# Fitting a minibinder to a Lutimonas ABC transporter ATPase

The binder covers a broad surface on an ABC transporter ATPase from Lutimonas: a helix on one side, strands with hydrophobic and charged side chains in the middle, and an aromatic patch near the end of the chain.

Target sequence: MMVSLQDMGPESKVYIFPSSRKFYTDELPVLEKKALKFCKEFKGVKTFFELRYGRFLVFIVSELTVLDLDQHNQLITFIQDLEKEFQLVLLDKVNVSFKQGEYVQMKEIPDFKKLIKNKGVSVKTVVFDHMINTKYEYENAWEMPAGQSWLAHFFN

Starting binder, 68 residues: SEELERRIREVEEAIEQGPFLLEPKQEIERLLGIVAREGGNSPEADRIIERLLELNARAVAVIRRRNQ

In silico complex, binder last:
């Protein structure tokens, strides 16, 4: 059951799936339709879906709901079906996501550390904190300058 | 630390034996944050980060292998 973001409590659980590539503009109506159908078929669970920067699939589930095994597997299956449909990866390595101009870039942690050494990024570079778990954290702490993030000590 | 090692082993067990895989992946990401904040660029932090990245790859492999 899909609800508005405002109707979800601050401890609602967040799942973010970074895509290996940006969704194409003509793919967005199909993605939205499939996500809406999934949320409607996810009965007994209040959910919210959005795509951020054309790259991040964000699912939020109600804090009052503990997903059972079947519901957990339904979410995983949905994500894998999207990977097949759109020919992209959503279940992947742990990447550092960051803004570089208008683009969202993704690098594995060792490669991000090389960018720091080569001054390809700085403490002012906006990074995404994929370790957030709650709606409150998503709304308040998902994007921040690298120097204020979990990555800050890599710049030392 | 002993607490960090315990949490890593719990994640490893959850990946191998437990039925839920998204929660262990989220715990890996939380542990990465702790190690990065506390250890920064130290060689010990690098070693633990590498171990956690390998656990994530294992979790993804399990997810892709499981059928309904």
């Amino acid at each position: 059951m899909m609800v508005s973001l405002q109707d979800m409590g601050p401890e609602s659980k967040v799942y973010i799936f970074p895509s290996s590539r940006k969704f194409y503009t003509d793919e967005l109506p199909v993605l939205e339709k499939k996500a809406l159908k999934f949320c409607k078929e996810f009965k007994g669970v209040k959910t919210f879906f959005e795509l951020r920067y054309g790259r991040f699939l964000v699912f939020i589930v109600s804090e009052l709901t503990v997903l059972d095994l079947d519901q957990h597997n339904q979410l995983i299956t949905f994500i894998q079906d999207l990977e097949k449909e759109f020919q992209l990866v959503l279940l992947d390595k742990v990447n550092v996501s960051f803004k570089q101009g208008e683009y969202v870039q993704m690098k594995e942690i060792p490669d991000f550390k090389k960018l720091i050494k080569n001054k390809g990024v700085s403490v002012k570079t906006v990074v995404f904190d994929h370790m957030i778990n709650t709606k409150y954290e998503y709304e308040n702490a998902w994007e921040m300058p690298a120097g204020q993030s979990w990555l800050a000590h890599f710049f030392n | 630390s002993e607490e960090l090692e315990r949490r890593i082993r719990e994640v490893e067990e959850a990946i191998e034996q437990g039925p839920f895989l998204l929660e262990p992946k989220q715990e890996i990401e939380r542990l990465l944050g702790i190690v990065a904040r506390e250890g920064g660029n130290s060689p010990e932090a690098d070693r633990i980060i590498e171990r956690l990245l390998e656990l994530n790859a294992r979790a993804v492999a399990v997810i892709r292998r499981r059928n309904q």

All structures and effects described here are computed predictions, not measurements. Each mutant is made from, and compared with, the best binder so far, called the working design. Changes are always in the binder.

## The central strands and the Lys113 edge

What happens with Phe20 to Arg, Lys25 to Gln and Gln26 to Asp? Phe20 rests on target Asp68, Leu69 and His72, Lys25 grazes target Asp92, and Gln26 hydrogen bonds to target Lys13 and the Val14 backbone.

Result: Predicted affinity is higher, and this becomes the working design. Arg20 and Gln25 hydrogen bond to the backbones of target Leu67 and Leu91, respectively, while Asp26 forms a salt bridge with target Lys93. Better polar pairing probably helps, though no single change can be credited.

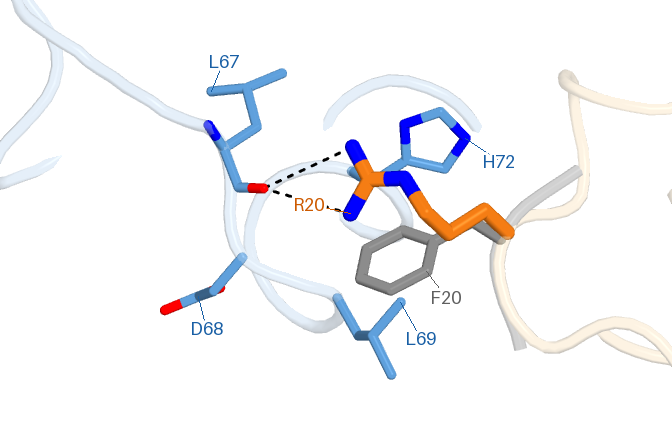
Phe20 to Arg, with the old side chain gray, the new one orange, and target Leu67, Asp68, Leu69 and His72 blue. Throughout, dashed lines are the polar contacts of just the one model drawn; the text counts only contacts that most of the models share.

How do Gly40 to Tyr and Asp46 to Glu fare? Gly40 lies in a loop, just reaching target Lys113, His153 and Phe154, and Asp46 on helix 3 forms a salt bridge with that lysine.

Result: Computed binding goes down sharply. The mutant cannot be placed reliably, so contacts offer no explanation. The loop may lack room for a ring.

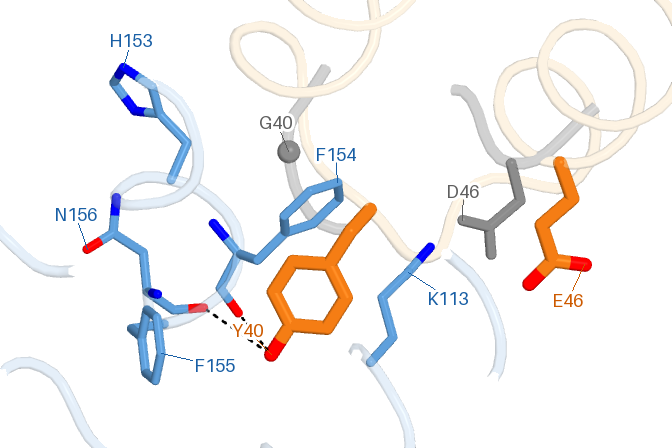
Gly40 to Tyr and Asp46 to Glu near target Lys113, His153 and Phe154.

What about Gly40 to Glu, Asp46 to Tyr, Leu53 to Thr and Arg64 to Ser? The first two sit by target Lys113. On helix 3, Leu53 covers target Val94 and Pro110, and Arg64 pairs with target Glu83.

Result: There is a large predicted loss, with no dependable pose. Removing the binder's half of two salt bridges, along with a hydrophobic side chain, is a plausible cause.

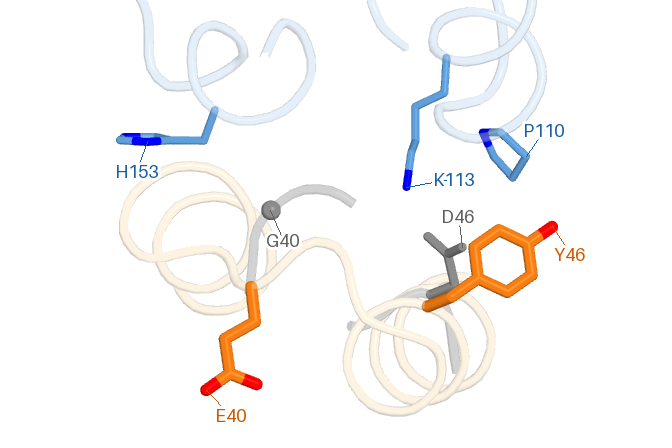
Asp46 to Tyr and Gly40 to Glu, overlaid on the earlier pose, with target Pro110, Lys113 and His153.

## Along binder helix 2

What follows from Leu22 to Met, Gln25 to Trp and Asn67 to Thr? Leu22 nestles among target Tyr15, Phe17, His72 and Ile76. Gln25 hydrogen bonds to the target Leu91 backbone, and Asn67 to target Gln80.

Result: The mutant underperforms in silico. Met22 misses target Phe17, Trp25 lies against target Leu91 and Lys93 without the hydrogen bond, and Thr67 still bonds to Gln80. The added packing apparently does not repay what is lost.

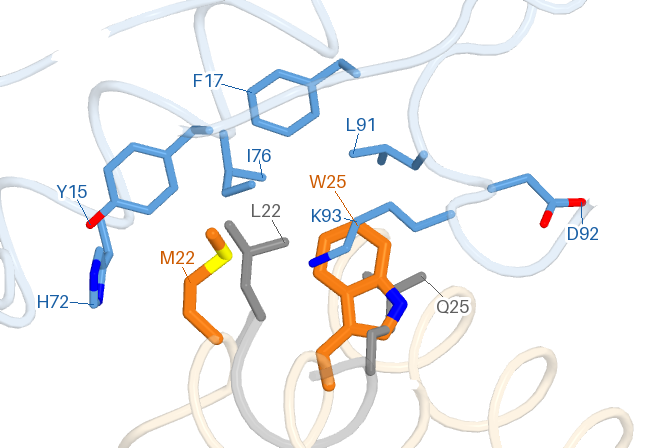
Leu22 to Met and Gln25 to Trp with target Tyr15, Phe17, His72, Leu91 and Lys93.

What do Gln25 to Glu and Arg30 to Tyr do? Gln25 bonds to the target Leu91 backbone, while Arg30 only brushes target Met131.

Result: Predicted affinity is much lower, and the binder's placement is uncertain. Charged glutamate cannot donate a hydrogen bond to a backbone carbonyl as glutamine can, which may contribute.

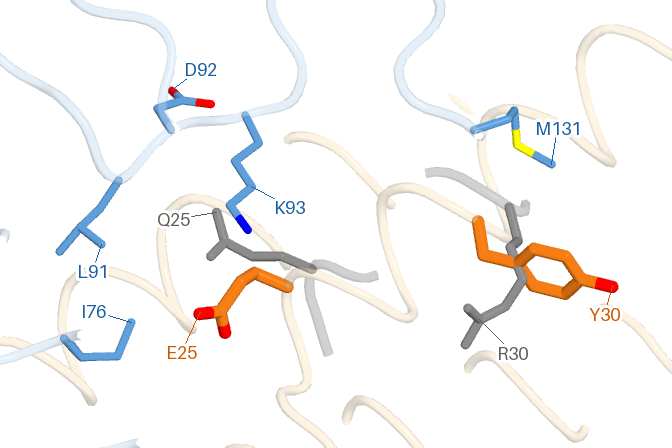
Gln25 to Glu and Arg30 to Tyr beside target Leu91, Asp92, Lys93 and Met131.

How does the binder respond to Arg20 to Lys, Ile28 to Pro and Ala36 to Asn? Arg20 bonds to the target Leu67 backbone, Ile28 skims target Val94, and Ala36 sits against target Trp150 and Phe154.

Result: It scores far below the working design, without a trustworthy pose. Proline may disrupt helix 2, and polar asparagine may fit poorly against the rings.

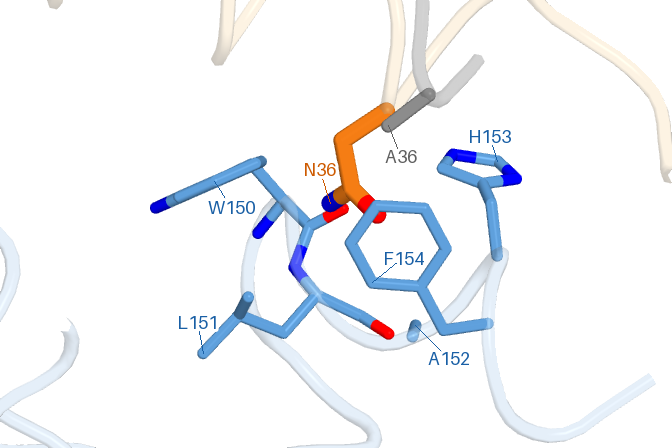
Ala36 to Asn, overlaid on the earlier pose, with target Trp150, His153 and Phe154.

What comes of Glu29 to Leu, Arg37 to Glu, Gly40 to Ala and Val60 to Ile? Glu29 touches target Lys93 and Met131, Arg37 target His153, and Val60 target Leu91. Gly40 has only glancing contacts around target Phe154.

Result: Computed binding goes up, and all four changes are kept. Leu29 meets target Lys93, Val94 and His130, while Glu37 stays on His153. Ala40 rests on target His153 and Phe154, its backbone bonding to Lys113, and Ile60 also reaches target Asp92. Together, the nonpolar replacements probably fill the interface more closely.

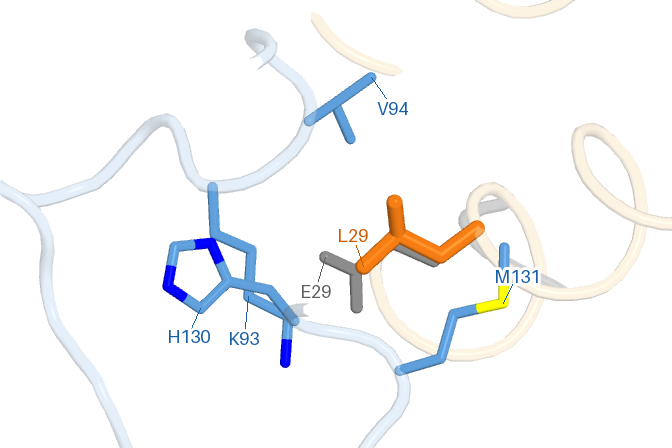
Glu29 to Leu among target Lys93, Val94, His130 and Met131.

## The target helix from His72 to Glu83 and its surroundings

What is the effect of Arg20 to Gln, Leu53 to Phe, Asn56 to Leu and Arg64 to Tyr? Arg20 contacts target Leu67 and His72, and Leu53 touches target Pro110. Asn56 hydrogen bonds to target Asp92, and Arg64 pairs with target Glu83.

Result: The predicted loss is large, and no reliable complex emerges. Giving up the salt bridge and the asparagine's hydrogen bond could be responsible, as could the added bulk.

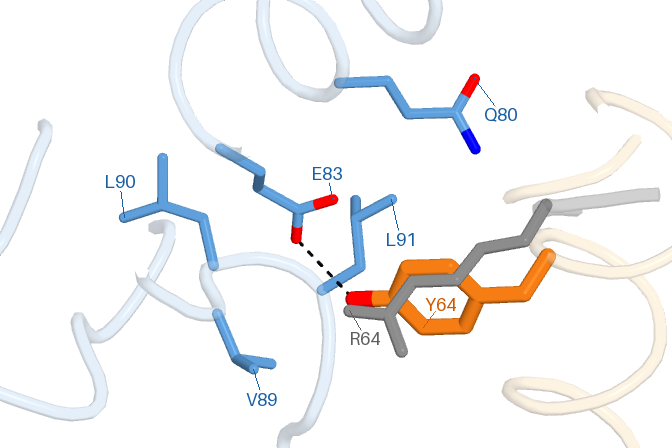
Arg64 to Tyr near target Gln80, Glu83 and Leu91.

How do Leu21 to Phe, Leu22 to Phe, Leu29 to Glu and Asn56 to Ser compare? The backbones of Leu21 and Leu22 bond to target His72, with Leu22 also touching Phe17 and Ile76. Leu29 covers target Lys93, Val94 and His130, and Asn56 bonds to target Asp92.

Result: The mutant strongly underperforms in silico. Both rings find additional packing, but Glu29 hardly engages the target, Ser56 lacks the Asp92 bond, and binder Pro19 and Arg20 lose contacts. The rings may gain their places at the neighboring loop's expense.

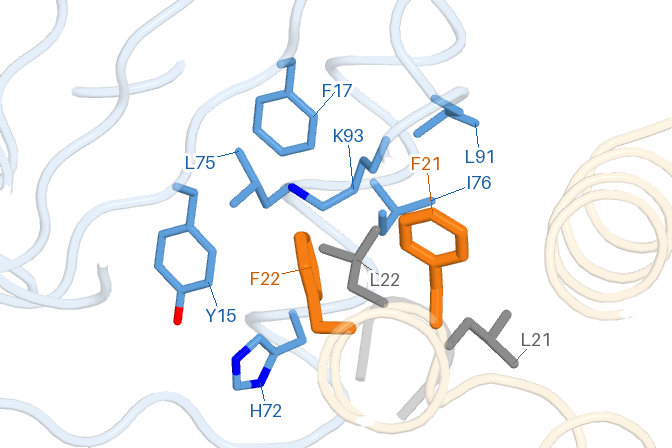
Leu21 to Phe and Leu22 to Phe with target Tyr15, Phe17, His72, Ile76 and Leu91.

What happens with Ala36 to Thr, Arg64 to Leu and Gln68 to Glu? Ala36 fits against target Trp150, His153 and Phe154, Arg64 pairs with target Glu83, and Gln68 grazes target Gln80.

Result: Predicted affinity is far lower. Thr36 bonds to the target Trp150 backbone but leaves Phe154, Leu64 cannot form the salt bridge, and Glu68 makes no lasting contact. Both the lost charge pair and a disturbed fit at the aromatic patch may matter.

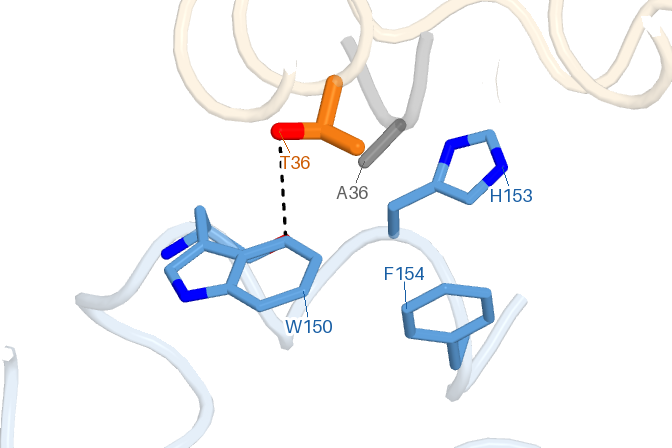
Ala36 to Thr against target Trp150, His153 and Phe154.

What about Leu21 to Met, Ile49 to Val and Ile60 to Val? The Leu21 backbone bonds to target His72. Ile49 touches target Ile109 and Phe154, and Ile60 target Leu91 and Asp92.

Result: Computed binding goes down. Met21 lies on target Asn73 and Ile76, and the backbone bonds from binder positions 21 and 22 to His72 disappear. Val49 loses target Phe154, while Val60 keeps both partners. The missing bonds and reduced packing are likely causes.

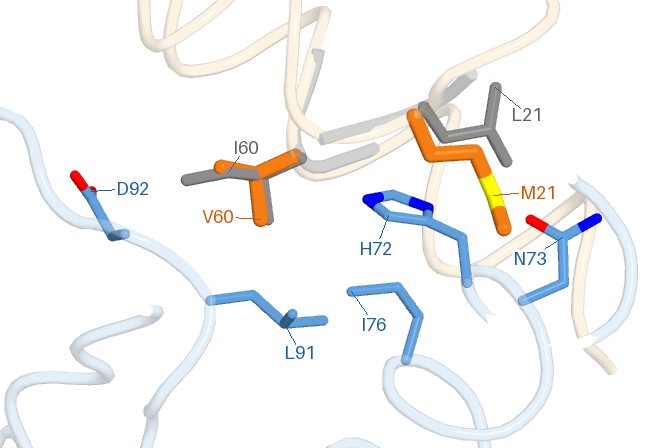
Ile60 to Val and Leu21 to Met with target His72, Asn73, Ile76, Leu91 and Asp92.

What do Leu21 to Phe, Ile60 to Asp and Asn67 to Thr bring? Leu21 bonds through its backbone to target His72, Ile60 covers target Leu91 and Asp92, and Asn67 touches target Gln80.

Result: They bring a large predicted loss. Phe21 leans on His72 without the backbone bond, and Asp60 scarcely reaches Leu91, although Thr67 gains a hydrogen bond to Gln80. Aspartate probably sacrifices hydrophobic cover and may repel target Asp92.

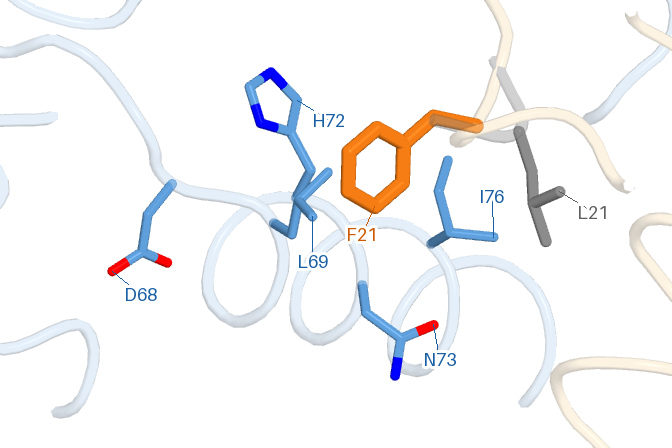
Leu21 to Phe beside target Leu69, His72, Asn73 and Ile76.

## The Trp150 patch and the Leu91 region

How do Leu32 to Phe and Arg64 to Trp fare? Leu32 lies against target Ile109 and Trp150, while Arg64 pairs with target Glu83 and touches Leu91.

Result: The mutant scores far below the working design, and its pose is unresolved. Tryptophan cannot replace the salt bridge, and either ring might crowd the interface.

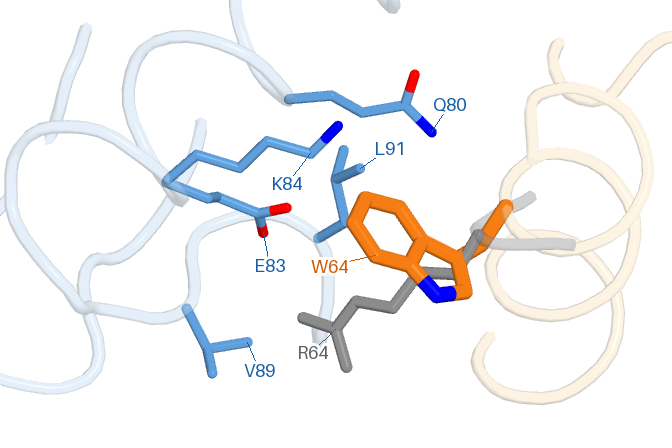
Arg64 to Trp near target Gln80, Glu83, Lys84 and Leu91.

What follows from Gly33 to Ala and Ile63 to Ala? Gly33 on helix 2 only brushes target Met131 and Trp150, and Ile63 on helix 3 rests on target Leu91.

Result: There is a predicted gain, and both changes enter the working design. Ala33 packs against Met131 and Trp150, the Ala63 backbone bonds to target Gln80, and binder Leu21 now reaches target Ile76 and Leu91. The new methyl may fill a gap and steady helix 2, while trimming position 63 may let the binder settle closer.

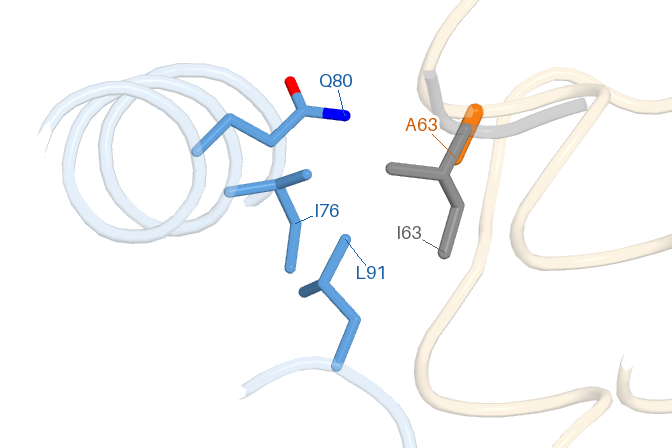
Ile63 to Ala with target Ile76, Gln80 and Leu91.

What comes of Gln25 to Gly, Ala33 to Ile, Asn41 to Glu and Ile60 to Arg? Gln25 and Ile60 both contact target Leu91, and Ala33 meets target Met131 and Trp150. Loop residue Asn41 hydrogen bonds to target Lys113 and the Phe154 and Asn156 backbones.

Result: Computed binding goes down steeply. Gly25 and Glu41 lose their predecessors' hydrogen bonds, and Ile33 keeps only Trp150. Arg60 leaves Leu91 and forms a salt bridge with target Asp92, which seemingly cannot offset these losses.

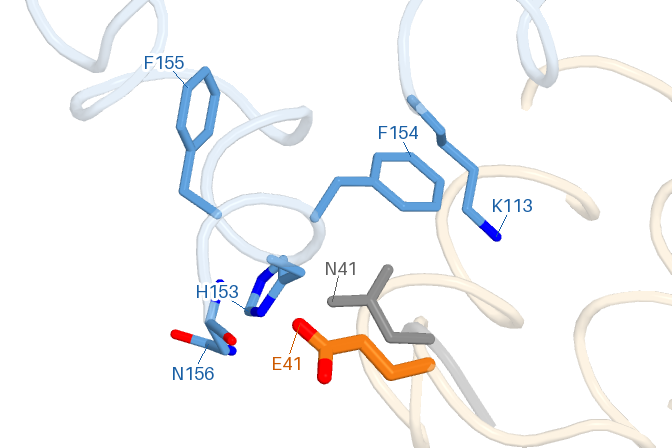
Asn41 to Glu near target Lys113, Phe154, Phe155 and Asn156.

What if Ala33 to Ile is paired with Ile60 to His? Ala33 touches target Met131 and Trp150, and Ile60 target Leu91 and Asp92.

Result: Predicted affinity is lower. His60 keeps its partners and adds a bond to the Leu91 backbone, but Ile33 again misses Met131, and binder Leu22 loses target Tyr15 and Phe17. The larger side chains may shift helix 2.

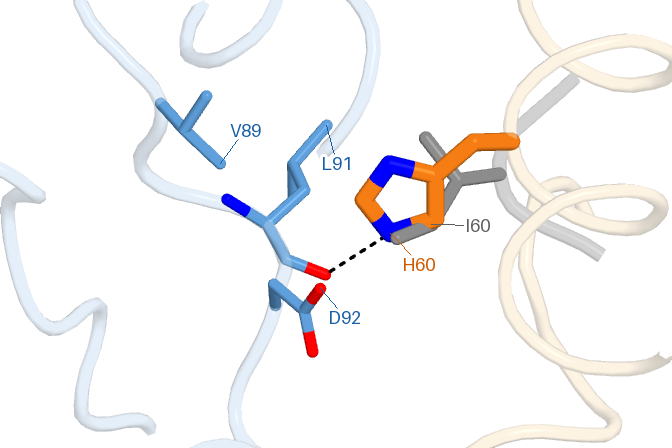
Ile60 to His beside target Val89, Leu91 and Asp92.

What is the effect of Gln25 to Asn, Leu32 to Ile and Arg64 to Ser? Gln25 bonds to the target Leu91 backbone and touches Lys93, Leu32 meets target Ile109 and Trp150, and Arg64 pairs with target Glu83.

Result: The mutant underperforms in silico by a wide margin. Asn25 keeps the hydrogen bond but loses Lys93, Ile32 keeps its partners, and Ser64 has no stable contact. Binder residues 19 to 21 also lose contacts, which probably adds to the cost of the missing salt bridge.

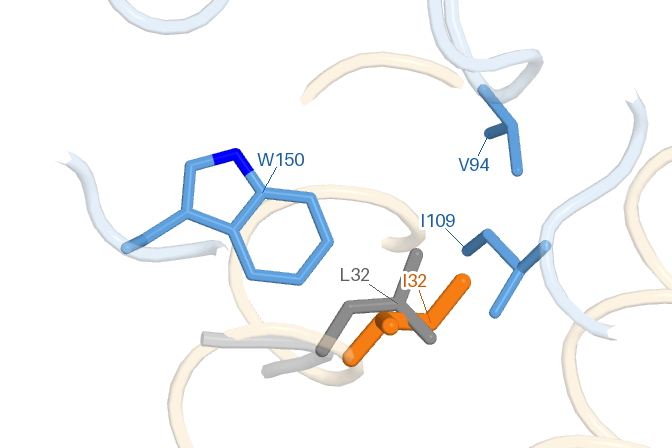
Leu32 to Ile with target Val94, Ile109 and Trp150.

## The whole interface

The best design carries Phe20 to Arg, Lys25 to Gln, Gln26 to Asp, Glu29 to Leu, Gly33 to Ala, Arg37 to Glu, Gly40 to Ala, Val60 to Ile and Ile63 to Ala. Its predicted affinity is far higher than the starting binder's, and its interface is modelled with confidence.

Final binder: SEELERRIREVEEAIEQGPRLLEPQDEILRLLAIVAEEGANSPEADRIIERLLELNARAIAVARRRNQ

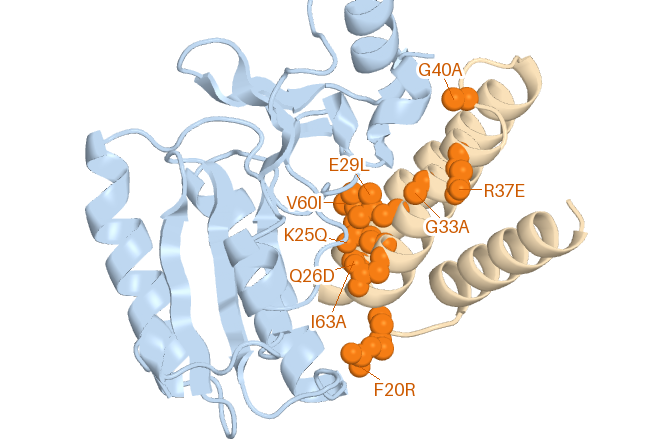
The final complex, with the target pale blue, the binder pale orange and side chains that differ from the start as orange spheres.

Every mutant combines changes, so preferences at single positions are inferences. The predictions favor aliphatic packing: binder Leu21 and Leu22 around target His72 and Ile76, Leu29 over target Val94, Leu32 and Ile49 against target Ile109, and Ile60 on target Leu91. Facing the target's aromatic patch of Trp150, His153 and Phe154, they favor small alanines at binder positions 33, 36 and 40.

Around this packing, they favor matched polar groups. Binder Arg20, Gln25 and Asn41 hydrogen bond to the target backbone, and Asn56 to target Asp92. Binder Asp26, Asp46 and Arg64 form salt bridges with target Lys93, Lys113 and Glu83, respectively.

The predictions argue against replacing Arg64, since every mutant lacking it shows a large predicted loss. They also disfavor rings in place of the interface leucines, side chains larger than alanine at 33, 36 and 40, charge at 29 or 60, and proline within helix 2.